# Mutating a helical minibinder against peptidyl-tRNA hydrolase

The target is peptidyl-tRNA hydrolase: MEREIVQYHIVNSDLIKAYNVPSSKMSVQIGHGCTIIAVEYGHTNLFKEWYGERGNKQKKIVLRGKEKELNKLIELGAIPVYDNGINHVPPGSMTEVVFPPMPKEEAPKIIKRLQIYNG

The starting binder is: NKKKEIKKLIKQISKINKAFRKVWEYFQRLIKKAGKKGRKELEKQEKAIMEKLSVQLDVLRAKFEVARQ

A model of the two together, with the target as the first chain:
Amino acid sequence: MEREIVQYHIVNSDLIKAYNVPSSKMSVQIGHGCTIIAVEYGHTNLFKEWYGERGNKQKKIVLRGKEKELNKLIELGAIPVYDNGINHVPPGSMTEVVFPPMPKEEAPKIIKRLQIYNG
Amino acid sequence: NKKKEIKKLIKQISKINKAFRKVWEYFQRLIKKAGKKGRKELEKQEKAIMEKLSVQLDVLRAKFEVARQ
């Protein structure tokens, strides 16, 4: 039986609401998070299992959460992603947090309460 | 202790980020109201304050990266 391995992204809904951040900008930030995970965790067995043969798996789930929830997720191992570009947001704002690939059953309970980010 | 250090750093970073947002929003309001002559001086003042906050934030983020490894 093959277990499901997922890379969770949680975008900052407080930031999106406060500054009306478009999905195109959030997509770029999610991409930034993907790169961080690949660079820092690409050598791990979980990442390789998640990545699949020639990258054919790579399941991701993108959720939205309030900044307080994102801070709690950082305490649980999520990596913050900051905006360094020219945007409608304050420079250096935390745009999302991203977890290294993990078994779905090991996801923190907070994850279960969060809604899908649908743009 | 590692978890306590991470939690402490998250709080400190959050505090500096909130200060950053307040300064940024304050200057956005002033710049929006200013004419062309006033805008450059306000941008200069904003940059100076933001650089000081950015130094503090960079130090905390570097400590955070060490702590989470």
């Amino acid at each position: 039986m093959e277990r499901e391995i997922v890379q969770y992204h949680i975008v900052n809904s407080d930031l999106i609401k406060a500054y009306n951040v478009p999905s195109s900008k959030m997509s770029v930030q999610i991409g930034h998070g993907c790169t961080i995970i690949a660079v820092e965790y690409g050598h791990t067995n979980l990442f390789k299992e998640w990545y699949g043969e020639r990258g054919n798996k790579q399941k991701k789930i993108v959720l939205r959460g309030k900044e307080k929830e994102l801070n709690k997720l950082i305490e649980l191992g999520a990596i913050p992603v900051y905006d360094n570009g020219i945007n409608h947001v304050p420079p250096g704002s935390m745009t999302e947090v991203v977890f290294p690939p993990m078994p779905k059953e090991e996801a923190p309970k907070i994850i279960k309460r969060l809604q899908i980010y649908n743009g | 202790n590692k978890k306590k250090e991470i939690k402490k750093l998250i709080k400190q970073i959050s505090k500096i980020n909130k200060a950053f947002r307040k300064v940024w929003e304050y200057f956005q309001r002033l710049i929006k109201k200013a004419g062309k002559k006033g805008r450059k001086e306000l941008e200069k003042q904003e940059k100076a304050i933001m650089e000081k906050l950015s130094v503090q934030l960079d130090v905390l983020r570097a400590k955070f990266e060490v702590a989470r490894q």

All structures and outcomes here are computed predictions, and none has been measured in an experiment.

## The middle of the first helix

What happens when the binder takes Ser14Arg and Arg21His together? Ser14 only grazes target Asn71, while Arg21 forms a salt bridge with target Glu67 and rests against target Pro90.

The mutant ranks far lower than the starting design and is dropped. It cannot be placed reliably on the target, so contacts offer no explanation, and neither mutation can be singled out.

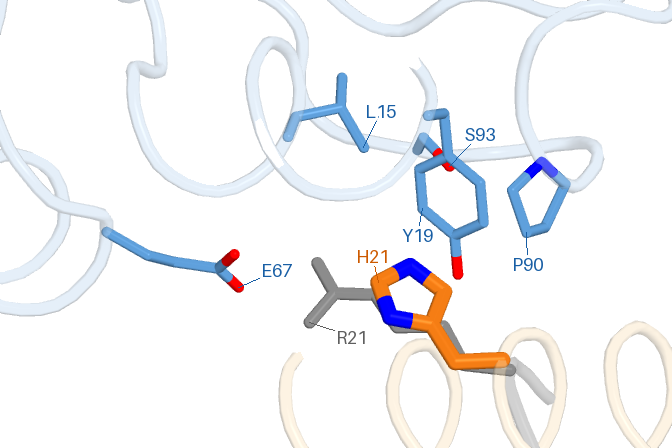
Arg21His, with the old side chain in gray, the new one in orange, and target residues including Tyr19, Glu67 and Pro90 in blue. Here and below, any dashes link polar atoms that lie close in one sampled model; the description keeps to bonds found in a majority of the models.

How does Arg21His fare alongside Phe64Met? On the binder's second helix, Phe64 lies against target Ile74 and Pro80.

This pair ranks lower, and the starting design stays. The bound position is again uncertain. A flexible methionine may cover that nonpolar patch less well than a ring, but its effect is not isolated.

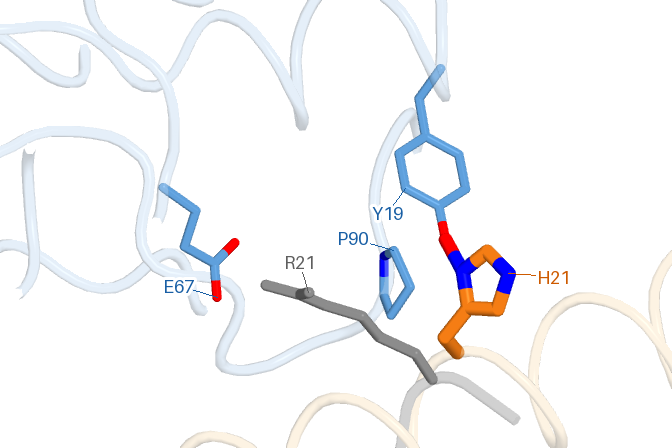
Arg21His beside target Tyr19, Glu67 and Pro90.

What does Phe20Met do, replacing a binder ring that sits against target Pro91?

The mutant is expected to be a stronger binder and becomes the best design so far. Met20 touches the same proline, so the contacts alone do not explain the gain. Perhaps a slimmer, more flexible nonpolar chain fits the target loop more comfortably.

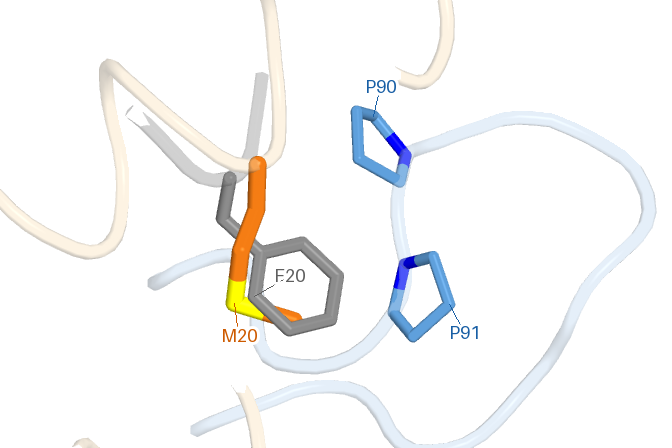
Phe20Met with target Pro90 and Pro91.

## Around target Tyr19 and Tyr82

What if Glu25Asp and Arg61Lys shorten two binder side chains without changing their charges? Glu25 lies against target Tyr19 and hydrogen-bonds to it. Arg61 leans on target Tyr82 and hydrogen-bonds to the backbone of target Gly92.

The pair ranks higher, and both mutations are carried forward. Asp25 keeps the same interactions with the target. Lys61 stays on Tyr82 but gives up the backbone bond, and binder Trp24 loses touch with target His88. No new contact accounts for the improvement, and either mutation could be responsible.

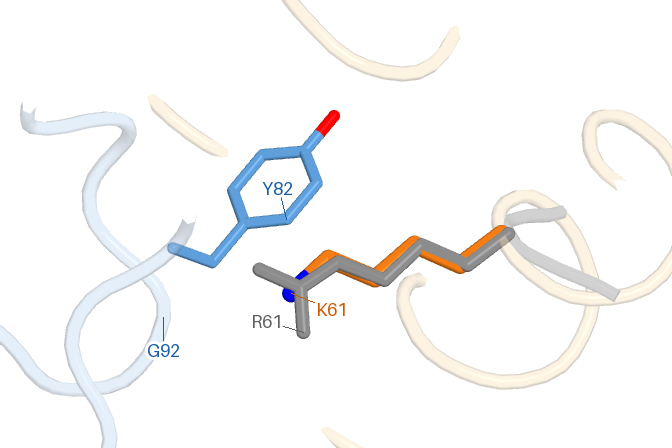
Arg61Lys with target Tyr82 and Gly92.

What is the effect of Arg21Leu alone? Binder Arg21 now lies against target Tyr19 and Pro90 while pairing with target Glu67.

A far weaker binder is expected, so arginine stays. The mutant has no dependable placement on the target. Leucine is branched and can form neither salt bridges nor side-chain hydrogen bonds, which suggests that nonpolar bulk is not enough at this partly polar site.

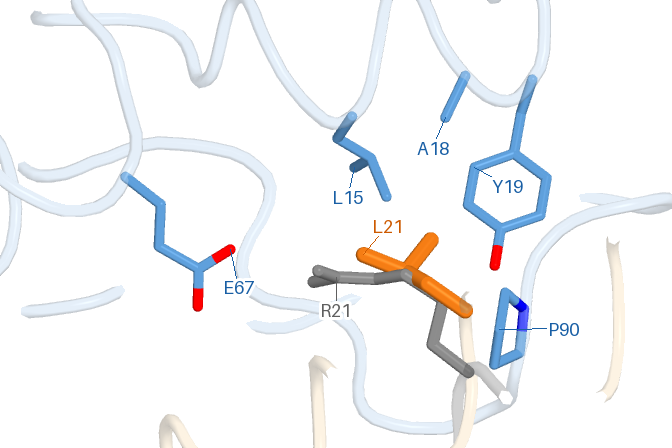
Arg21Leu among target Leu15, Ala18, Tyr19, Glu67 and Pro90.

## Along the first helix

How does the binder respond to Ile10Gln with Ile13Ala? Ile10 nestles against Asn71, Ile74 and Glu75 on a target helix, whereas Ile13 just brushes target Tyr82.

It ranks far worse, and neither mutation is kept. Gln10 hydrogen-bonds to Asn71 and still meets Ile74 but leaves Glu75, while Ala13 remains at the fringe of Tyr82. Binder Asn17 gains a hydrogen bond to the backbone of target Gly92, but binder Phe64 comes away from target Ile74 and Pro80. The pair probably loosens a nonpolar cluster that the new hydrogen bonds cannot replace.

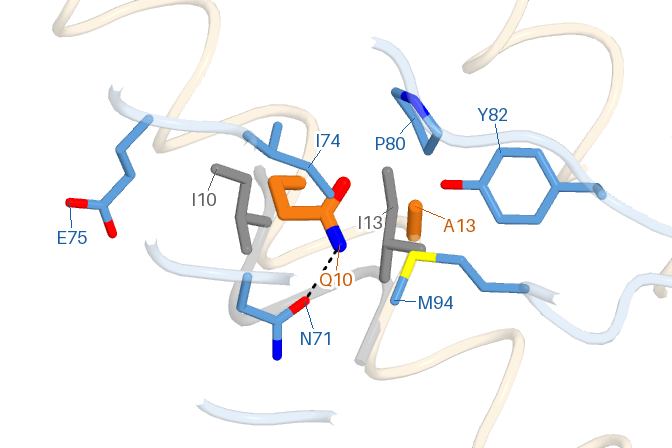
Ile10Gln and Ile13Ala, with target residues including Asn71, Ile74, Glu75 and Tyr82.

What does Arg21His do by itself, in place of the arginine that meets target Tyr19, Pro90 and Glu67?

The ranking is about the same, and the best design so far keeps Arg21. His21 holds on to Pro90 and hydrogen-bonds to target Ser93, with no salt bridge. That bridge therefore looks dispensable, and histidine's ability to donate a hydrogen bond may be what sets it apart from leucine. Suspicion for the earlier losses shifts toward Ser14Arg and Phe64Met, although those were made in a different background.

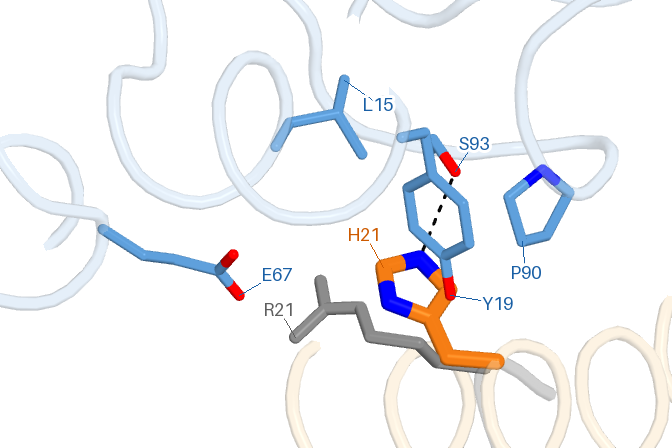
Arg21His with target Leu15, Tyr19, Glu67, Pro90 and Ser93.

## The target's acidic residues and proline loop

What follows from pairing Met20Phe with Arg68Leu? Binder Met20 touches target Pro91. Arg68, at the end of the binder's second helix, makes a salt bridge with target Glu40 and lies along target Ile79.

This mutant ranks far lower and is set aside, with no trustworthy bound arrangement to inspect. Restoring phenylalanine undoes an earlier gain, and leucine cannot pair with a glutamate, so both may contribute.

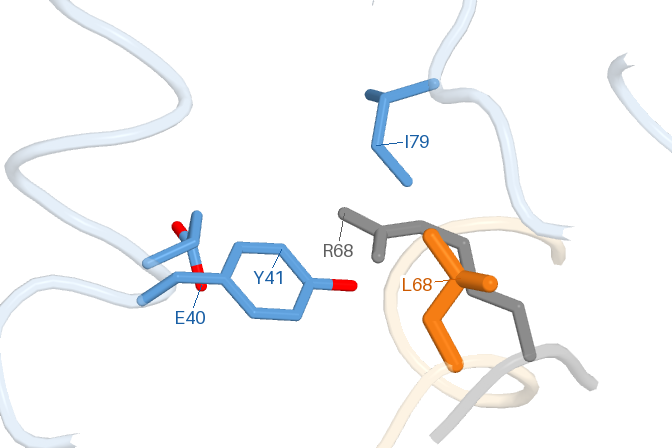
Arg68Leu beside target Glu40, Tyr41 and Ile79.

And Arg21Glu with Lys61Tyr? These replace the binder arginine that contacts target Tyr19, Pro90 and Glu67, and the lysine resting on target Tyr82.

The result is expected to bind far more weakly and is not retained. Its position on the target is unresolved. Glu21 might repel Glu67, and a rigid Tyr61 might crowd Tyr82, but the two effects cannot be separated.

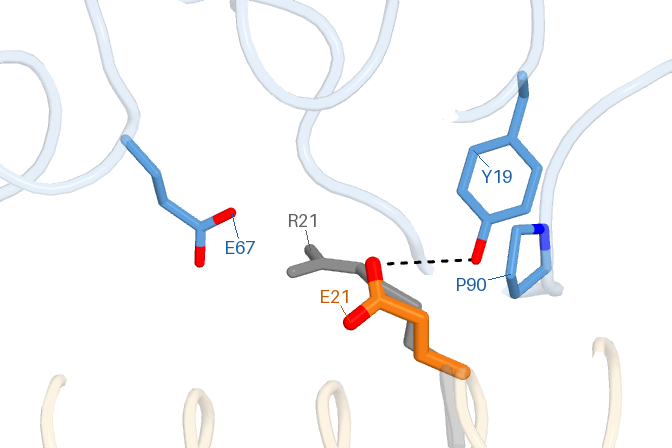
Arg21Glu with target Tyr19, Glu67 and Pro90.

Where do Asn17Asp and Arg68Thr leave the design? Binder Asn17 only skims target Tyr82, Gly92 and Met94, while Arg68 engages target Glu40 and Ile79.

They leave it ranked far worse, and both are discarded. Asp17 makes only a glancing contact with Gly92, and Thr68 has no lasting contact with the target. Binder Glu65 is no longer near the like charge of Glu40, but any relief is evidently insufficient. Both mutants lacking Arg68 fare badly, hinting that its reach and positive charge matter, though each carries a second mutation.

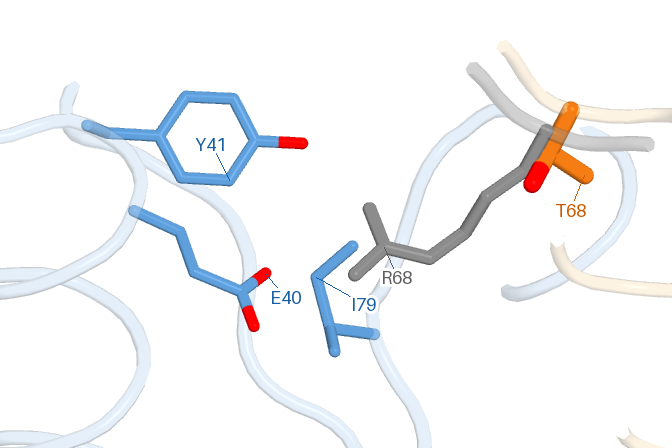
Arg68Thr with target Glu40, Tyr41 and Ile79.

## Target Tyr82 and the neighboring loop

What comes of Asn17Arg with Leu57Phe? Binder Asn17 sits at the very edge of target Tyr82, Gly92 and Met94, and binder Leu57 touches Gly92.

The mutant ranks better and takes over as the best design so far. Arg17 forms a salt bridge with target Glu67, lies against Tyr82 and Met94, and hydrogen-bonds to the Gly92 backbone. Binder Arg21 loses its own bridge to Glu67. Phe57 keeps Gly92 and adds Tyr82. The larger side chains probably fill space left open before, though their separate shares are unknown.

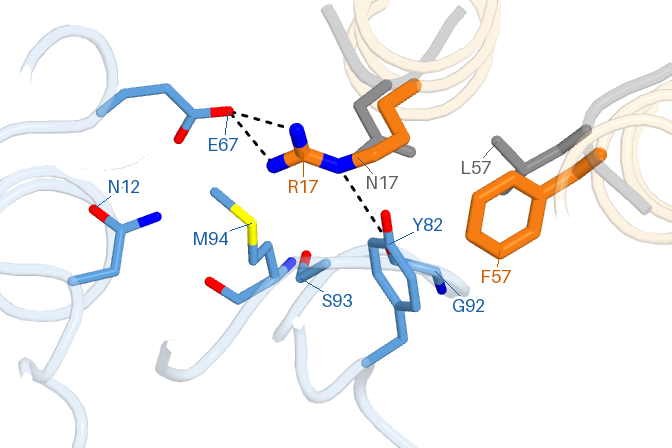
Asn17Arg and Leu57Phe, with target residues including Glu67, Tyr82, Gly92 and Met94.

How does Arg21His behave now that the arginine touches just target Tyr19 and Pro90?

It ranks about level, so Arg21 remains. His21 rests on Pro90 and again hydrogen-bonds to target Ser93, plausibly a fair exchange for the contact with Tyr19.

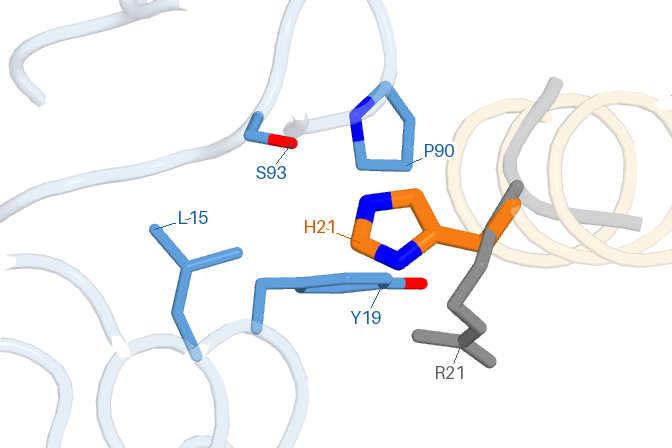
Arg21His among target Leu15, Tyr19, Pro90 and Ser93.

What about Lys61Arg, which restores the binder's original residue where lysine leans on target Tyr82?

Predicted binding is essentially unchanged, and lysine is kept. Arg61 lies on Tyr82 without regaining its hydrogen bond to target Gly92. Either long, positive side chain seems to suit the aromatic ring.

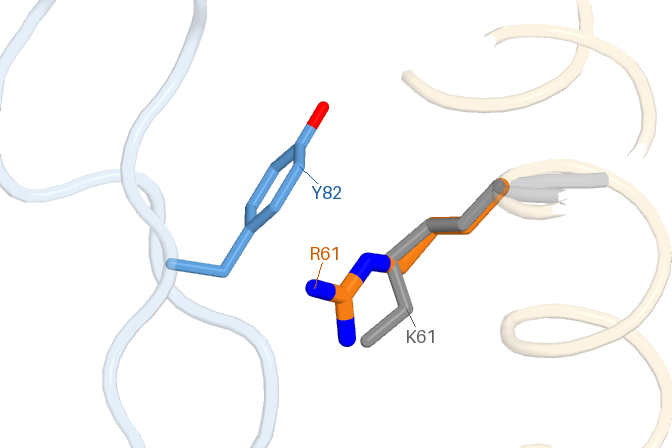
Lys61Arg beside target Tyr82.

## The rim of the interface

What happens when Val59Asn accompanies Arg21His? Binder Val59 has no consistent contact with the target, while Arg21 lies against target Tyr19 and Pro90.

The mutant ranks much the same and is not adopted. His21 touches Pro90 and this time hydrogen-bonds to Tyr19. Asn59 stays clear of the target, which probably explains why it is tolerated. Binder Arg68 loses a hydrogen bond to target Tyr41 at no evident net cost.

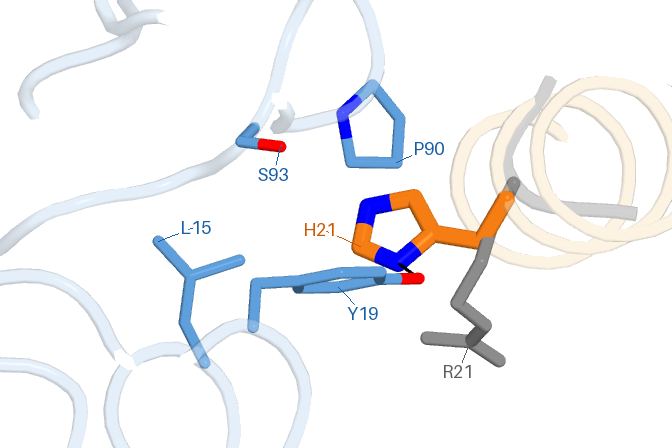
Arg21His shown with target Leu15, Tyr19, Pro90 and Ser93.

How do Ser54Lys and Val55Ala fare, at binder positions with no persistent target contact?

Neither stronger nor weaker binding is expected, and the best design so far stands. Lys54 reaches target Pro91, while Ala55 remains out of contact. The added touch may be too peripheral to matter.

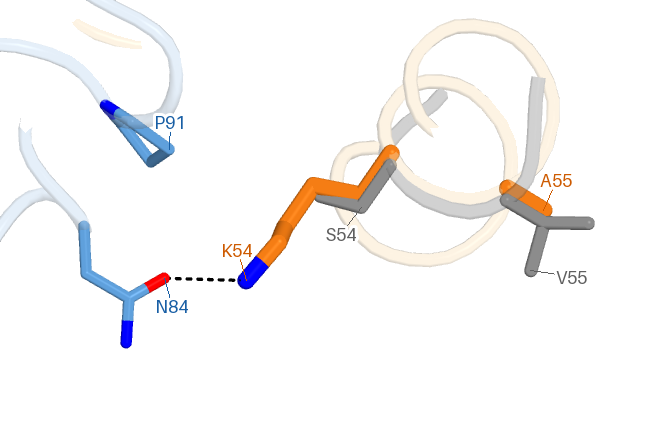
Ser54Lys and Val55Ala with target Asn84 and Pro91.

What does Lys4Ala do together with Arg21His? Binder Lys4 has no regular partner on the target, and Arg21 still meets target Tyr19 and Pro90.

The ranking hardly moves, and neither mutation is carried forward. Ala4 stays out of the interface, while His21 sits on Pro90 and hydrogen-bonds to target Tyr19 and Ser93. Histidine again appears to be an even substitute for arginine.

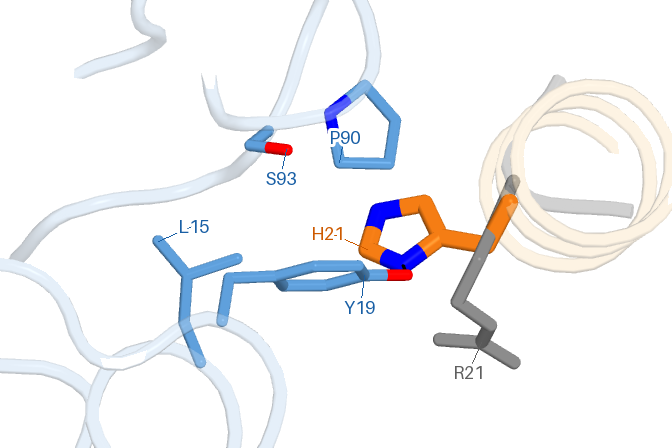
Arg21His next to target Leu15, Tyr19, Pro90 and Ser93.

## The whole interface

The best design overall carries Asn17Arg, Phe20Met, Glu25Asp, Leu57Phe and Arg61Lys. It ranks far higher than the start, and its interface is predicted with confidence.

Its sequence is: NKKKEIKKLIKQISKIRKAMRKVWDYFQRLIKKAGKKGRKELEKQEKAIMEKLSVQFDVLKAKFEVARQ

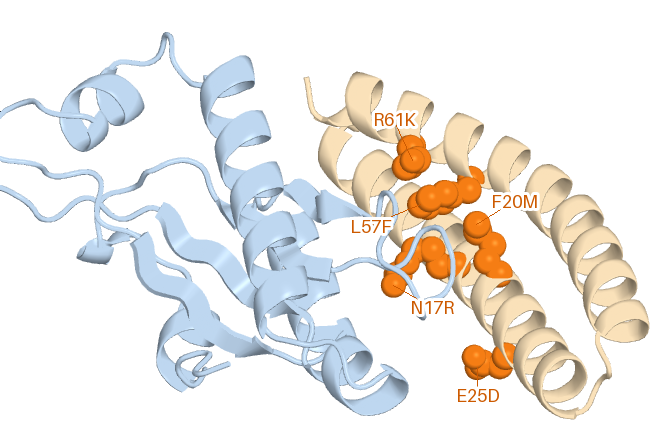
The final complex, with the target in pale blue, the binder in pale orange and the side chains that differ from the start as orange spheres.

So what does this target want from a binder? The predictions favor nonpolar cover in two places. Binder Ile10 and Phe64 share the patch around target Ile74, while binder Met20, Trp24 and Met50 gather on the loop around target Pro91, with methionine preferred to phenylalanine at position 20. Target Tyr82 is well served by binder Arg17 and Phe57, favored as a pair, with lysine or arginine at 61.

The predictions also favor long, positive side chains facing the target's acids: binder Arg17 at target Glu67, and binder Arg68 at target Glu40. Near target Tyr19, binder Asp25 supplies a hydrogen bond, and position 21 accepts arginine or histidine, both able to pack and to donate hydrogen bonds.

Leucine at binder position 21 is the clearest thing to avoid. Paired mutations also argue, less directly, against acids at 17 or 21, arginine at 14, tyrosine at 61, and giving up Ile10, Ile13, Phe64 or Arg68. The changes tried at 4, 54, 55 and 59 make little predicted difference.